# Side-chain changes in a nanobody against a Bradyrhizobium amidase

This site on N-acetylmuramoyl-L-alanine amidase, from an unclassified Bradyrhizobium, mixes hydrophobic and charged helical side chains beside an exposed stretch of backbone. A binder must cover the nonpolar surface while compensating polar groups for the water they lose.

Target sequence: MLDVGHTPEQPGATSARGVPEFEFNLKLARRVSLELARSGYLVSVLVVHGIGQEQLLNRVAQAKRYSPTLFISIHHDSVQPLFIHEWSFAGRANHYSDEFSGFSIFLSELTPKFAESLAAAQILADELIRQGLRPSLHHAMKIPGEGRKLIDRQRGIYLNDRLAVLKEAFYPALLLEAGVIVNRADEINLQTETMQAQIAQAITQTVSRRFCGTNGSKAPPGLLDGHDSERK

Starting nanobody sequence: QVQLVQSGGGLVQAGGSLRLSCAASVRLSSINFMGWYRQAPGKQRELVADIFGPSNTNYADSGKGRFTISRDNAKNTVYLQMNRLKPEDTAVYYCHAFIVRQIATHAWGQGTQVTVSS

Folding the sequences together gives this model.
Amino acid sequence: MLDVGHTPEQPGATSARGVPEFEFNLKLARRVSLELARSGYLVSVLVVHGIGQEQLLNRVAQAKRYSPTLFISIHHDSVQPLFIHEWSFAGRANHYSDEFSGFSIFLSELTPKFAESLAAAQILADELIRQGLRPSLHHAMKIPGEGRKLIDRQRGIYLNDRLAVLKEAFYPALLLEAGVIVNRADEINLQTETMQAQIAQAITQTVSRRFCGTNGSKAPPGLLDGHDSERK
Amino acid sequence: QVQLVQSGGGLVQAGGSLRLSCAASVRLSSINFMGWYRQAPGKQRELVADIFGPSNTNYADSGKGRFTISRDNAKNTVYLQMNRLKPEDTAVYYCHAFIVRQIATHAWGQGTQVTVSS
Repeated sequence: MLDVGHTPEQPGATSARGVPEFEFNLKLARRVSLELARSGYLVSVLVVHGIGQEQLLNRVAQAKRYSPTLFISIHHDSVQPLFIHEWSFAGRANHYSDEFSGFSIFLSELTPKFAESLAAAQILADELIRQGLRPSLHHAMKIPGEGRKLIDRQRGIYLNDRLAVLKEAFYPALLLEAGVIVNRADEINLQTETMQAQIAQAITQTVSRRFCGTNGSKAPPGLLDGHDSERK
Repeated sequence: QVQLVQSGGGLVQAGGSLRLSCAASVRLSSINFMGWYRQAPGKQRELVADIFGPSNTNYADSGKGRFTISRDNAKNTVYLQMNRLKPEDTAVYYCHAFIVRQIATHAWGQGTQVTVSS
């Protein structure tokens, strides 16, 4: 299952050029789901509406009902206000920071599926790096709002036990911050077909290597069932 | 469930123009992305252009500056205007929709051959 982070009504961070994070998450989820489907995997793309705690509870409930073999929440990253600068874009005052770029992967150790989630996250990070992406280490900085436990520095893998979509998962679950959209160069790259294809290939290879590790099974082409799940 | 019906395409000389059309079988209120992909023989299907919502357009480099995507919400239709066509634009062109509901889904048109002769 792919989870499109945030909602249309509460769209997350705002990019350097004024684009809401939800739009980046949705565009990437669309491209990833096309690649997974082309490779013969069953994929469901979750899109939740609303604001606040209710949208989060609904998101967790839908993911649990679906019970996927792998859950990936797709997000795009920002930085703390300390690093934010103003600039003018298209005649408007916008906000940016060029200091951090790259991906981050979050896990929760409070789930019974932590070991499988970590194995998937390590594969995903390796595939992203092979595609030419680099991890960001800014979430490990000891500043207000950061200081996440970095459990794999080379792969940019962190713990965050406050993420309900991860800690409440009884299935392997990770959250991908695909890049830093307040970074002006990273924002441009993250909107390209090339970068989205690279991330989609990395996720698809992660799924493929998990199935080879667990029995090499794919969903039959064109088969849809009441479970919108990827098969082991 | 969503059906996409394509029209347009055919044979054109290099430097010519074509307009592709794609009509959706349902009201567009449930569709957030519409666009065009193409597949040349022996190649993978690739993005040509898409439109998010009413006016947010994106173009692949291969057609940038030559191709224009547009949308008529009253007709549930998306258009691809292709100008200054080259032989390398020869492919089957597919209409695509990404229908954003709680579980978002993909729909594909039947495909339309575009052939550009030198």

All structures and binding effects described here were predicted computationally, and none was measured. Numbering is sequential along each chain and follows no antibody scheme. Changes were always in the binder, and the contact partners named belong to the target.

## The CDR3 backbone pairing and the helical face

The first variant combined R101G and Q102R in CDR3. Arg101 had only grazed target Val47, while Gln102 had paired with the Val47 backbone and hydrogen-bonded to Gln62. In the prediction, the variant looked like a worse binder than the starting design, which was retained. Arg102 kept the backbone pairing but lost the Gln62 bond and lay near target Arg65. Charge repulsion or glycine's flexibility may have been responsible.

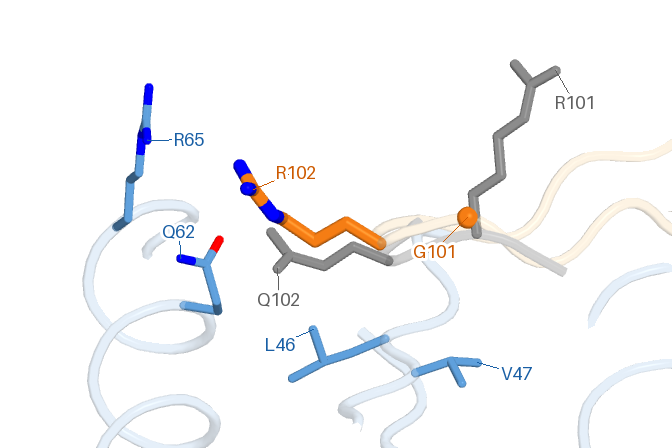
R101G and Q102R are shown with target Leu46, Val47, Gln62 and Arg65, with old side chains gray, new ones orange and target residues blue. Here and below, any dashes link polar atoms that lie close in one sampled model; the text goes by what most predictions agree on, which may be fewer bonds.

F33P and I103L replaced a CDR1 ring lying against target Leu26, Lys27 and Arg30, and a CDR3 side chain touching Leu46. The predicted effect was favorable, and this variant became the running best. Pro33 touched only Leu26, and Leu103 reached Tyr66. Binder Asp50 gained a salt bridge to Lys27, binder Asn56 a contact with Glu23, and binder Gln44 a hydrogen bond to Arg38. The smaller proline may have let CDR2 approach the helix, although neither change was tested alone.

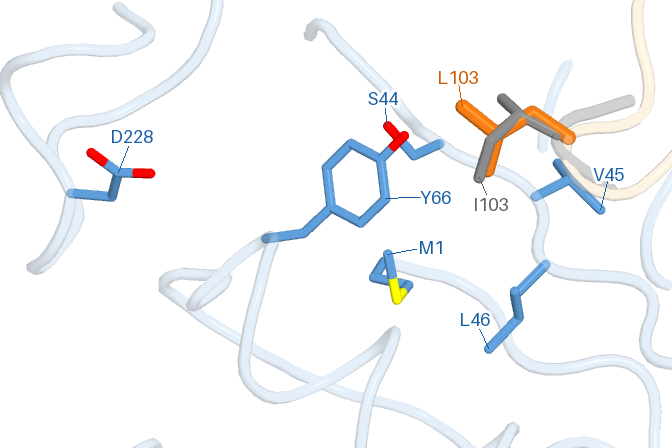
I103L is shown with target Ser44, Val45, Leu46 and Tyr66.

I31P and H106Y altered a CDR1 contact with target Pro8 and a CDR3 histidine that touched Arg30 and Leu34 and hydrogen-bonded to Ser33. The variant was predicted to bind far worse and was dropped. No reliable bound arrangement emerged, so contacts could not explain the result. Proline may have distorted CDR1, or tyrosine may have crowded the helix.

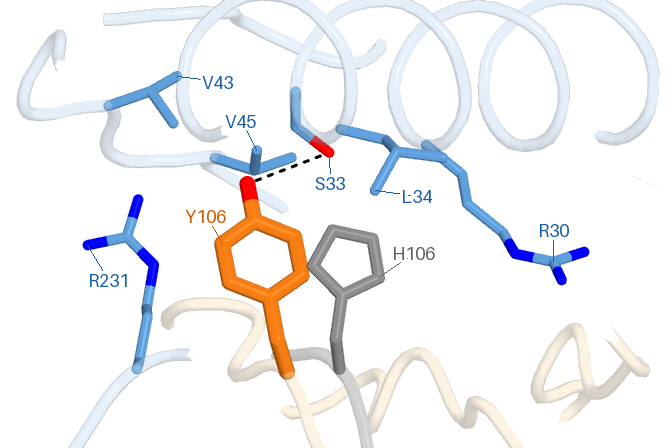
H106Y is shown with target Arg30, Ser33 and Leu34.

F98Q changed a CDR3 ring that rested against target Leu26, Arg30 and Val45. Following this change, predicted binding was greatly reduced, and Phe98 was kept. The nanobody could not be placed with confidence. A flexible polar amide probably could not replace the ring's broad nonpolar surface.

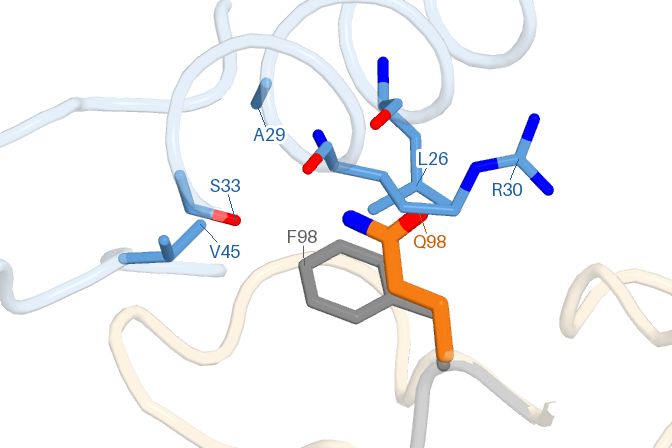
F98Q is overlaid on the earlier design's pose, beside target Leu26, Arg30 and Val45.

## The CDR3 tip and CDR2

R101A shortened the CDR3 arginine that skimmed target Val47. The modelled variant looked neither better nor worse than the running best and was not adopted. Ala101 made the same marginal contact, suggesting that the arginine side chain contributed little.

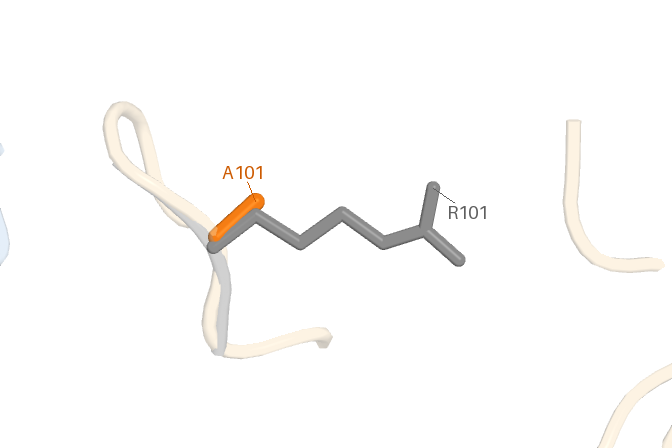
R101A is shown with no target residue near enough to draw.

N56G removed a CDR2 side chain that touched and hydrogen-bonded to target Glu23. The computed effect was about neutral, and Asn56 stayed. Gly56 had no persistent contact, so the asparagine's bond may have been worth little more than one to water.

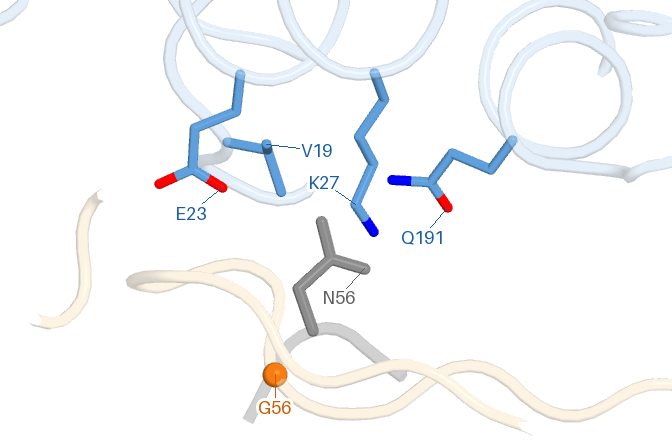
N56G is shown with target Val19, Glu23, Lys27 and Gln191.

Q102I and L103I changed the CDR3 residues that bonded to target Val47 and Gln62 and leaned on Tyr66, respectively. The variant was expected to bind about equally well and was set aside. Ile102 kept the backbone pairing and touched Leu46, Val48 and Gln62, while Ile103 met Ser44, Leu46 and Tyr66. Added nonpolar contact may have offset the lost Gln62 bond.

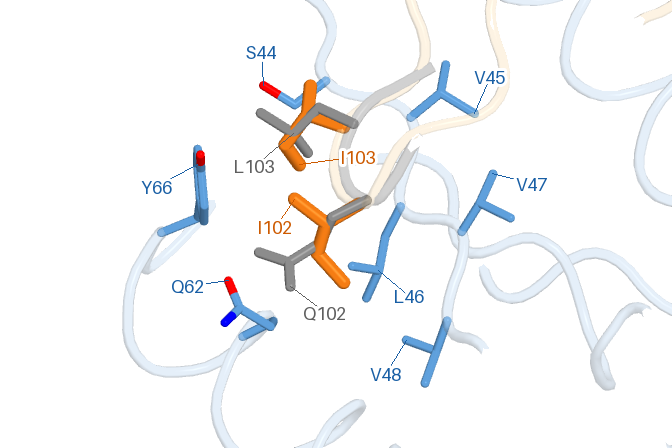
Q102I and L103I are shown with target Ser44 through Val48, Gln62 and Tyr66.

F52D and N58D introduced acids into CDR2, where Phe52 had covered target Glu23, Leu26 and Lys27 and Asn58 had hydrogen-bonded to the Gln191 backbone. Following these changes, modelled binding fell sharply, and neither was kept. Asp58 formed a salt bridge with Lys27, but Asp52 scarcely reached the helix and binder Asn56 no longer rested against Glu23. Losing the ring and placing negative charge near Glu23 probably outweighed the new bridge.

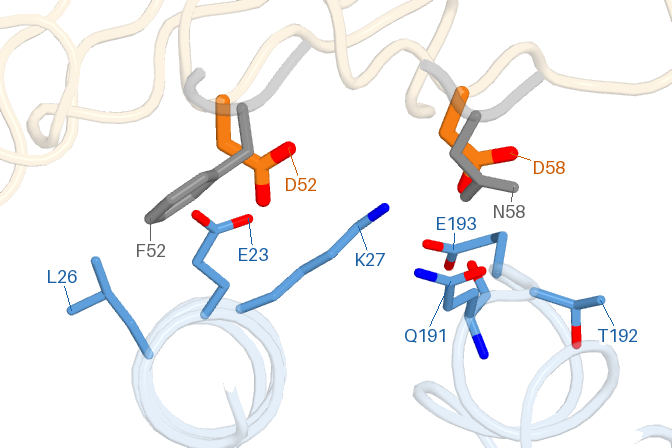
F52D and N58D are shown with target Glu23, Leu26, Lys27 and Gln191.

L103Y enlarged the CDR3 residue beside target Tyr66. In the prediction, it looked no stronger or weaker a binder than the running best, which was retained. Tyr103 contacted Ser44 and Leu46 instead, suggesting that this surface accommodated different bulky side chains.

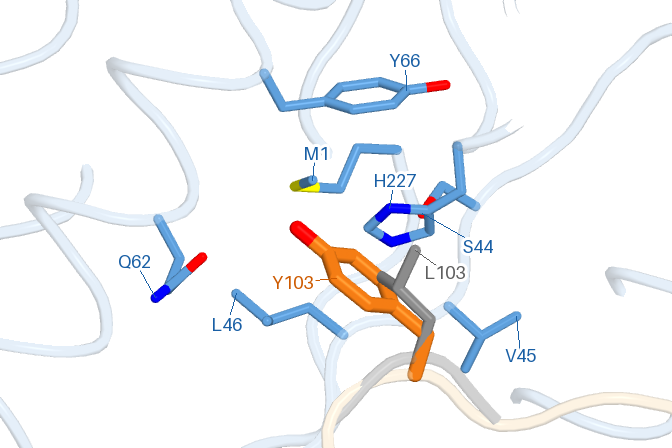
L103Y is shown with target Ser44, Leu46 and Tyr66.

## Contacts around target Val45, Leu26 and Glu23

A104I and H106E changed the CDR3 alanine that touched target Val45 and paired with its backbone, and the histidine against Arg30, Ser33 and Leu34. The predicted effect was strongly unfavorable, and both were discarded. There was no dependable bound structure to inspect. Isoleucine may have obstructed the pairing, or glutamate may have been poorly suited to lie against Leu34.

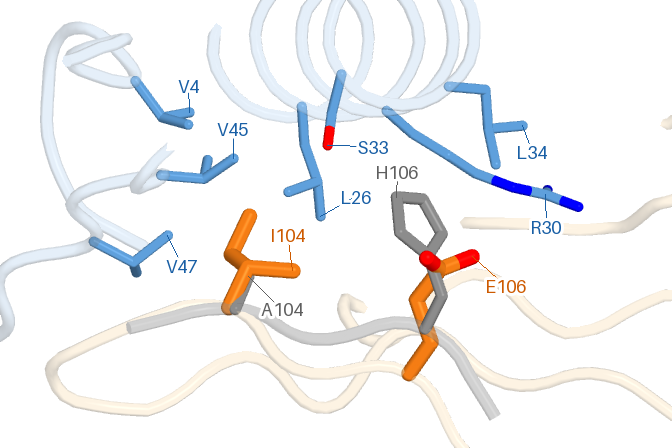
A104I and H106E are shown with target Arg30, Ser33, Leu34 and Val45.

I31T and A104G trimmed the side chains touching target Pro8 and Val45, respectively. The variant was predicted to bind worse and was not carried forward. Thr31 left Pro8 and only brushed Leu26, while Gly104 kept just the backbone bond. Binder Asn56 gained a hydrogen bond to Lys27 but ceased lying against Glu23. Lost nonpolar contact at either changed position could account for the decline.

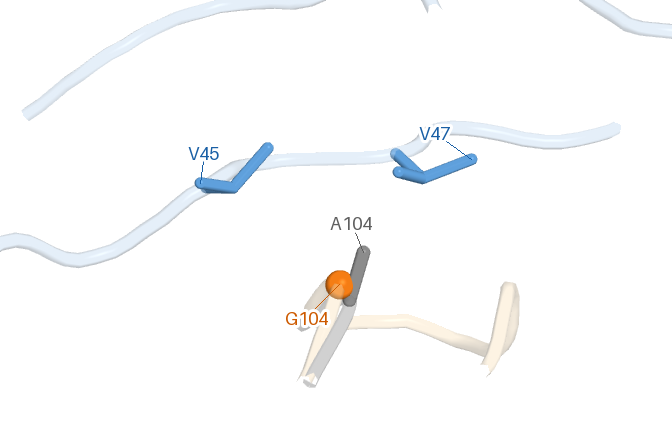
A104G is shown with target Val45 and Val47.

P33I and L103M replaced the residues contacting target Leu26 and Tyr66, respectively. Following these changes, computed binding was much reduced, so the running best stood. Ile33 touched Leu26, Lys27 and Arg30, and Met103 touched Leu46. Binder Trp108 regained contact with Leu34, while binder Asn56 lost its packing with Glu23. This resembled the starting interface, suggesting that bulk at position 33 held CDR2 away, though methionine may have contributed.

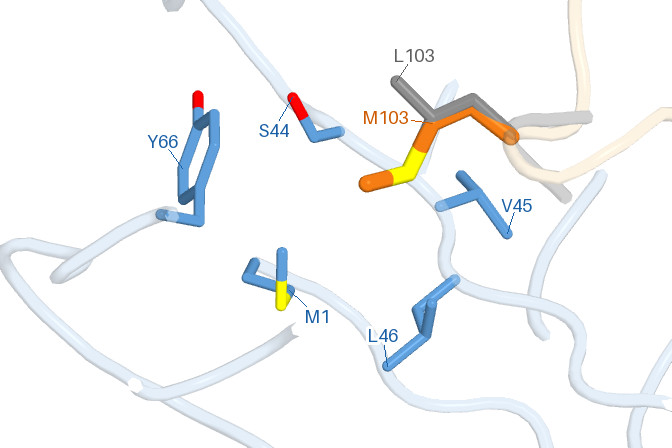
L103M is shown with target Ser44, Val45, Leu46 and Tyr66.

D50E and V100L lengthened the CDR2 acid bridging target Lys27 and Arg30 and the CDR3 valine contacting Leu26 and Val47. The modelled variant looked like a worse binder than the running best and was dropped. Glu50 bridged only Arg30, and Leu100 touched only Leu26. Each lost a partner, which suggested that length mattered even when chemistry was conserved.

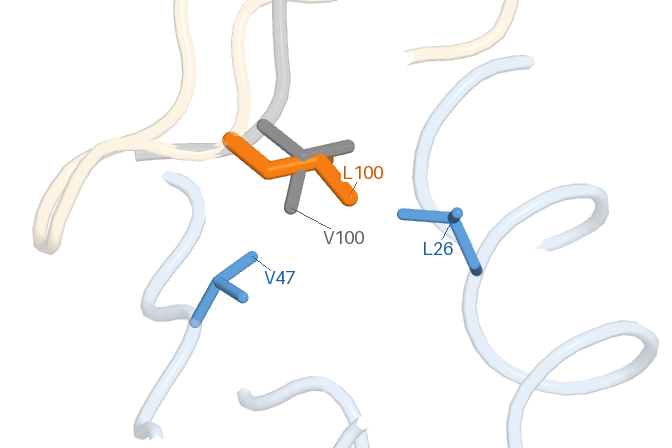
V100L is shown with target Leu26 and Val47.

N56R replaced the CDR2 asparagine hydrogen-bonded to target Glu23. The computed effect was favorable, and the variant became the running best. Arg56 lay against Val19 and Glu23 and formed a salt bridge with the latter. Complementary charge and longer reach probably supplied what asparagine and glycine could not.

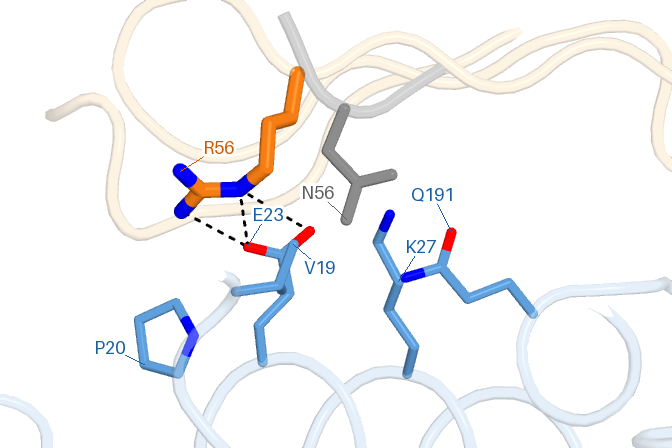
N56R is shown with target Val19, Pro20, Glu23 and Lys27.

F98W and Q102G changed the CDR3 ring against target Leu26, Arg30 and Val45 and the glutamine bonded to Val47 and Gln62. The variant was predicted to bind far worse and was discarded. Trp98 kept the same partners, while Gly102 retained the backbone pairing but lost Gln62. Binder Val100 gained a backbone hydrogen bond to His49, and binder His106 lost contact with Arg30. The larger ring may have displaced the histidine, or glycine may have loosened the loop.

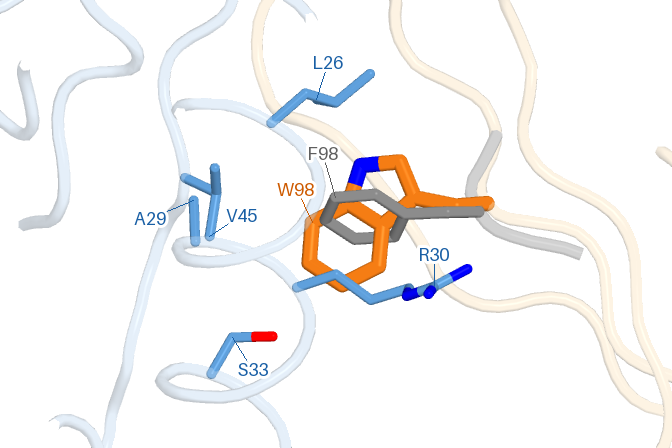
F98W is shown with target Leu26, Ala29, Arg30, Ser33 and Val45.

## The whole interface

The best design carried F33P, N56R and I103L. It was predicted to bind far better than the start, with a confidently modelled interface.

Final sequence: QVQLVQSGGGLVQAGGSLRLSCAASVRLSSINPMGWYRQAPGKQRELVADIFGPSRTNYADSGKGRFTISRDNAKNTVYLQMNRLKPEDTAVYYCHAFIVRQLATHAWGQGTQVTVSS

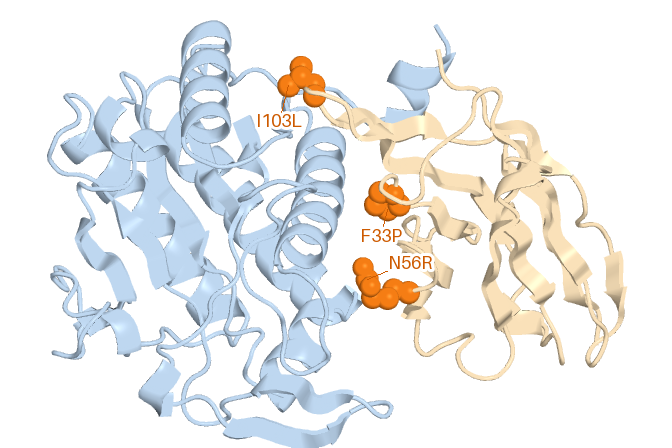
The final complex is shown with the target pale blue, the binder pale orange and the side chains changed by F33P, N56R and I103L as orange spheres.

The predictions favored a nonpolar center over target Leu26, formed by binder Phe52, Phe98, Val100 and a compact Pro33. Around it they favored complementary charges, with binder Asp50 bridging Lys27 and Arg30 and binder Arg56 pairing with Glu23. Single changes supported Phe98 and Arg56 most directly, whereas the other preferences rested on paired changes.

In CDR3, the favored arrangement paired the backbone at positions 102 and 104 with target Val47 and Val45, kept alanine at 104, and set His106 against target Arg30, Ser33 and Leu34. Position 101 tolerated alanine, 102 isoleucine, and 103 isoleucine or tyrosine. The predictions argued against a polar residue at 98 and, less certainly, against acids at 52 or 106, extra bulk at 33, 50, 98, 100, 104 or 106, arginine at 102, replacement of binder Ile31, and glycine in the pairing stretch of CDR3.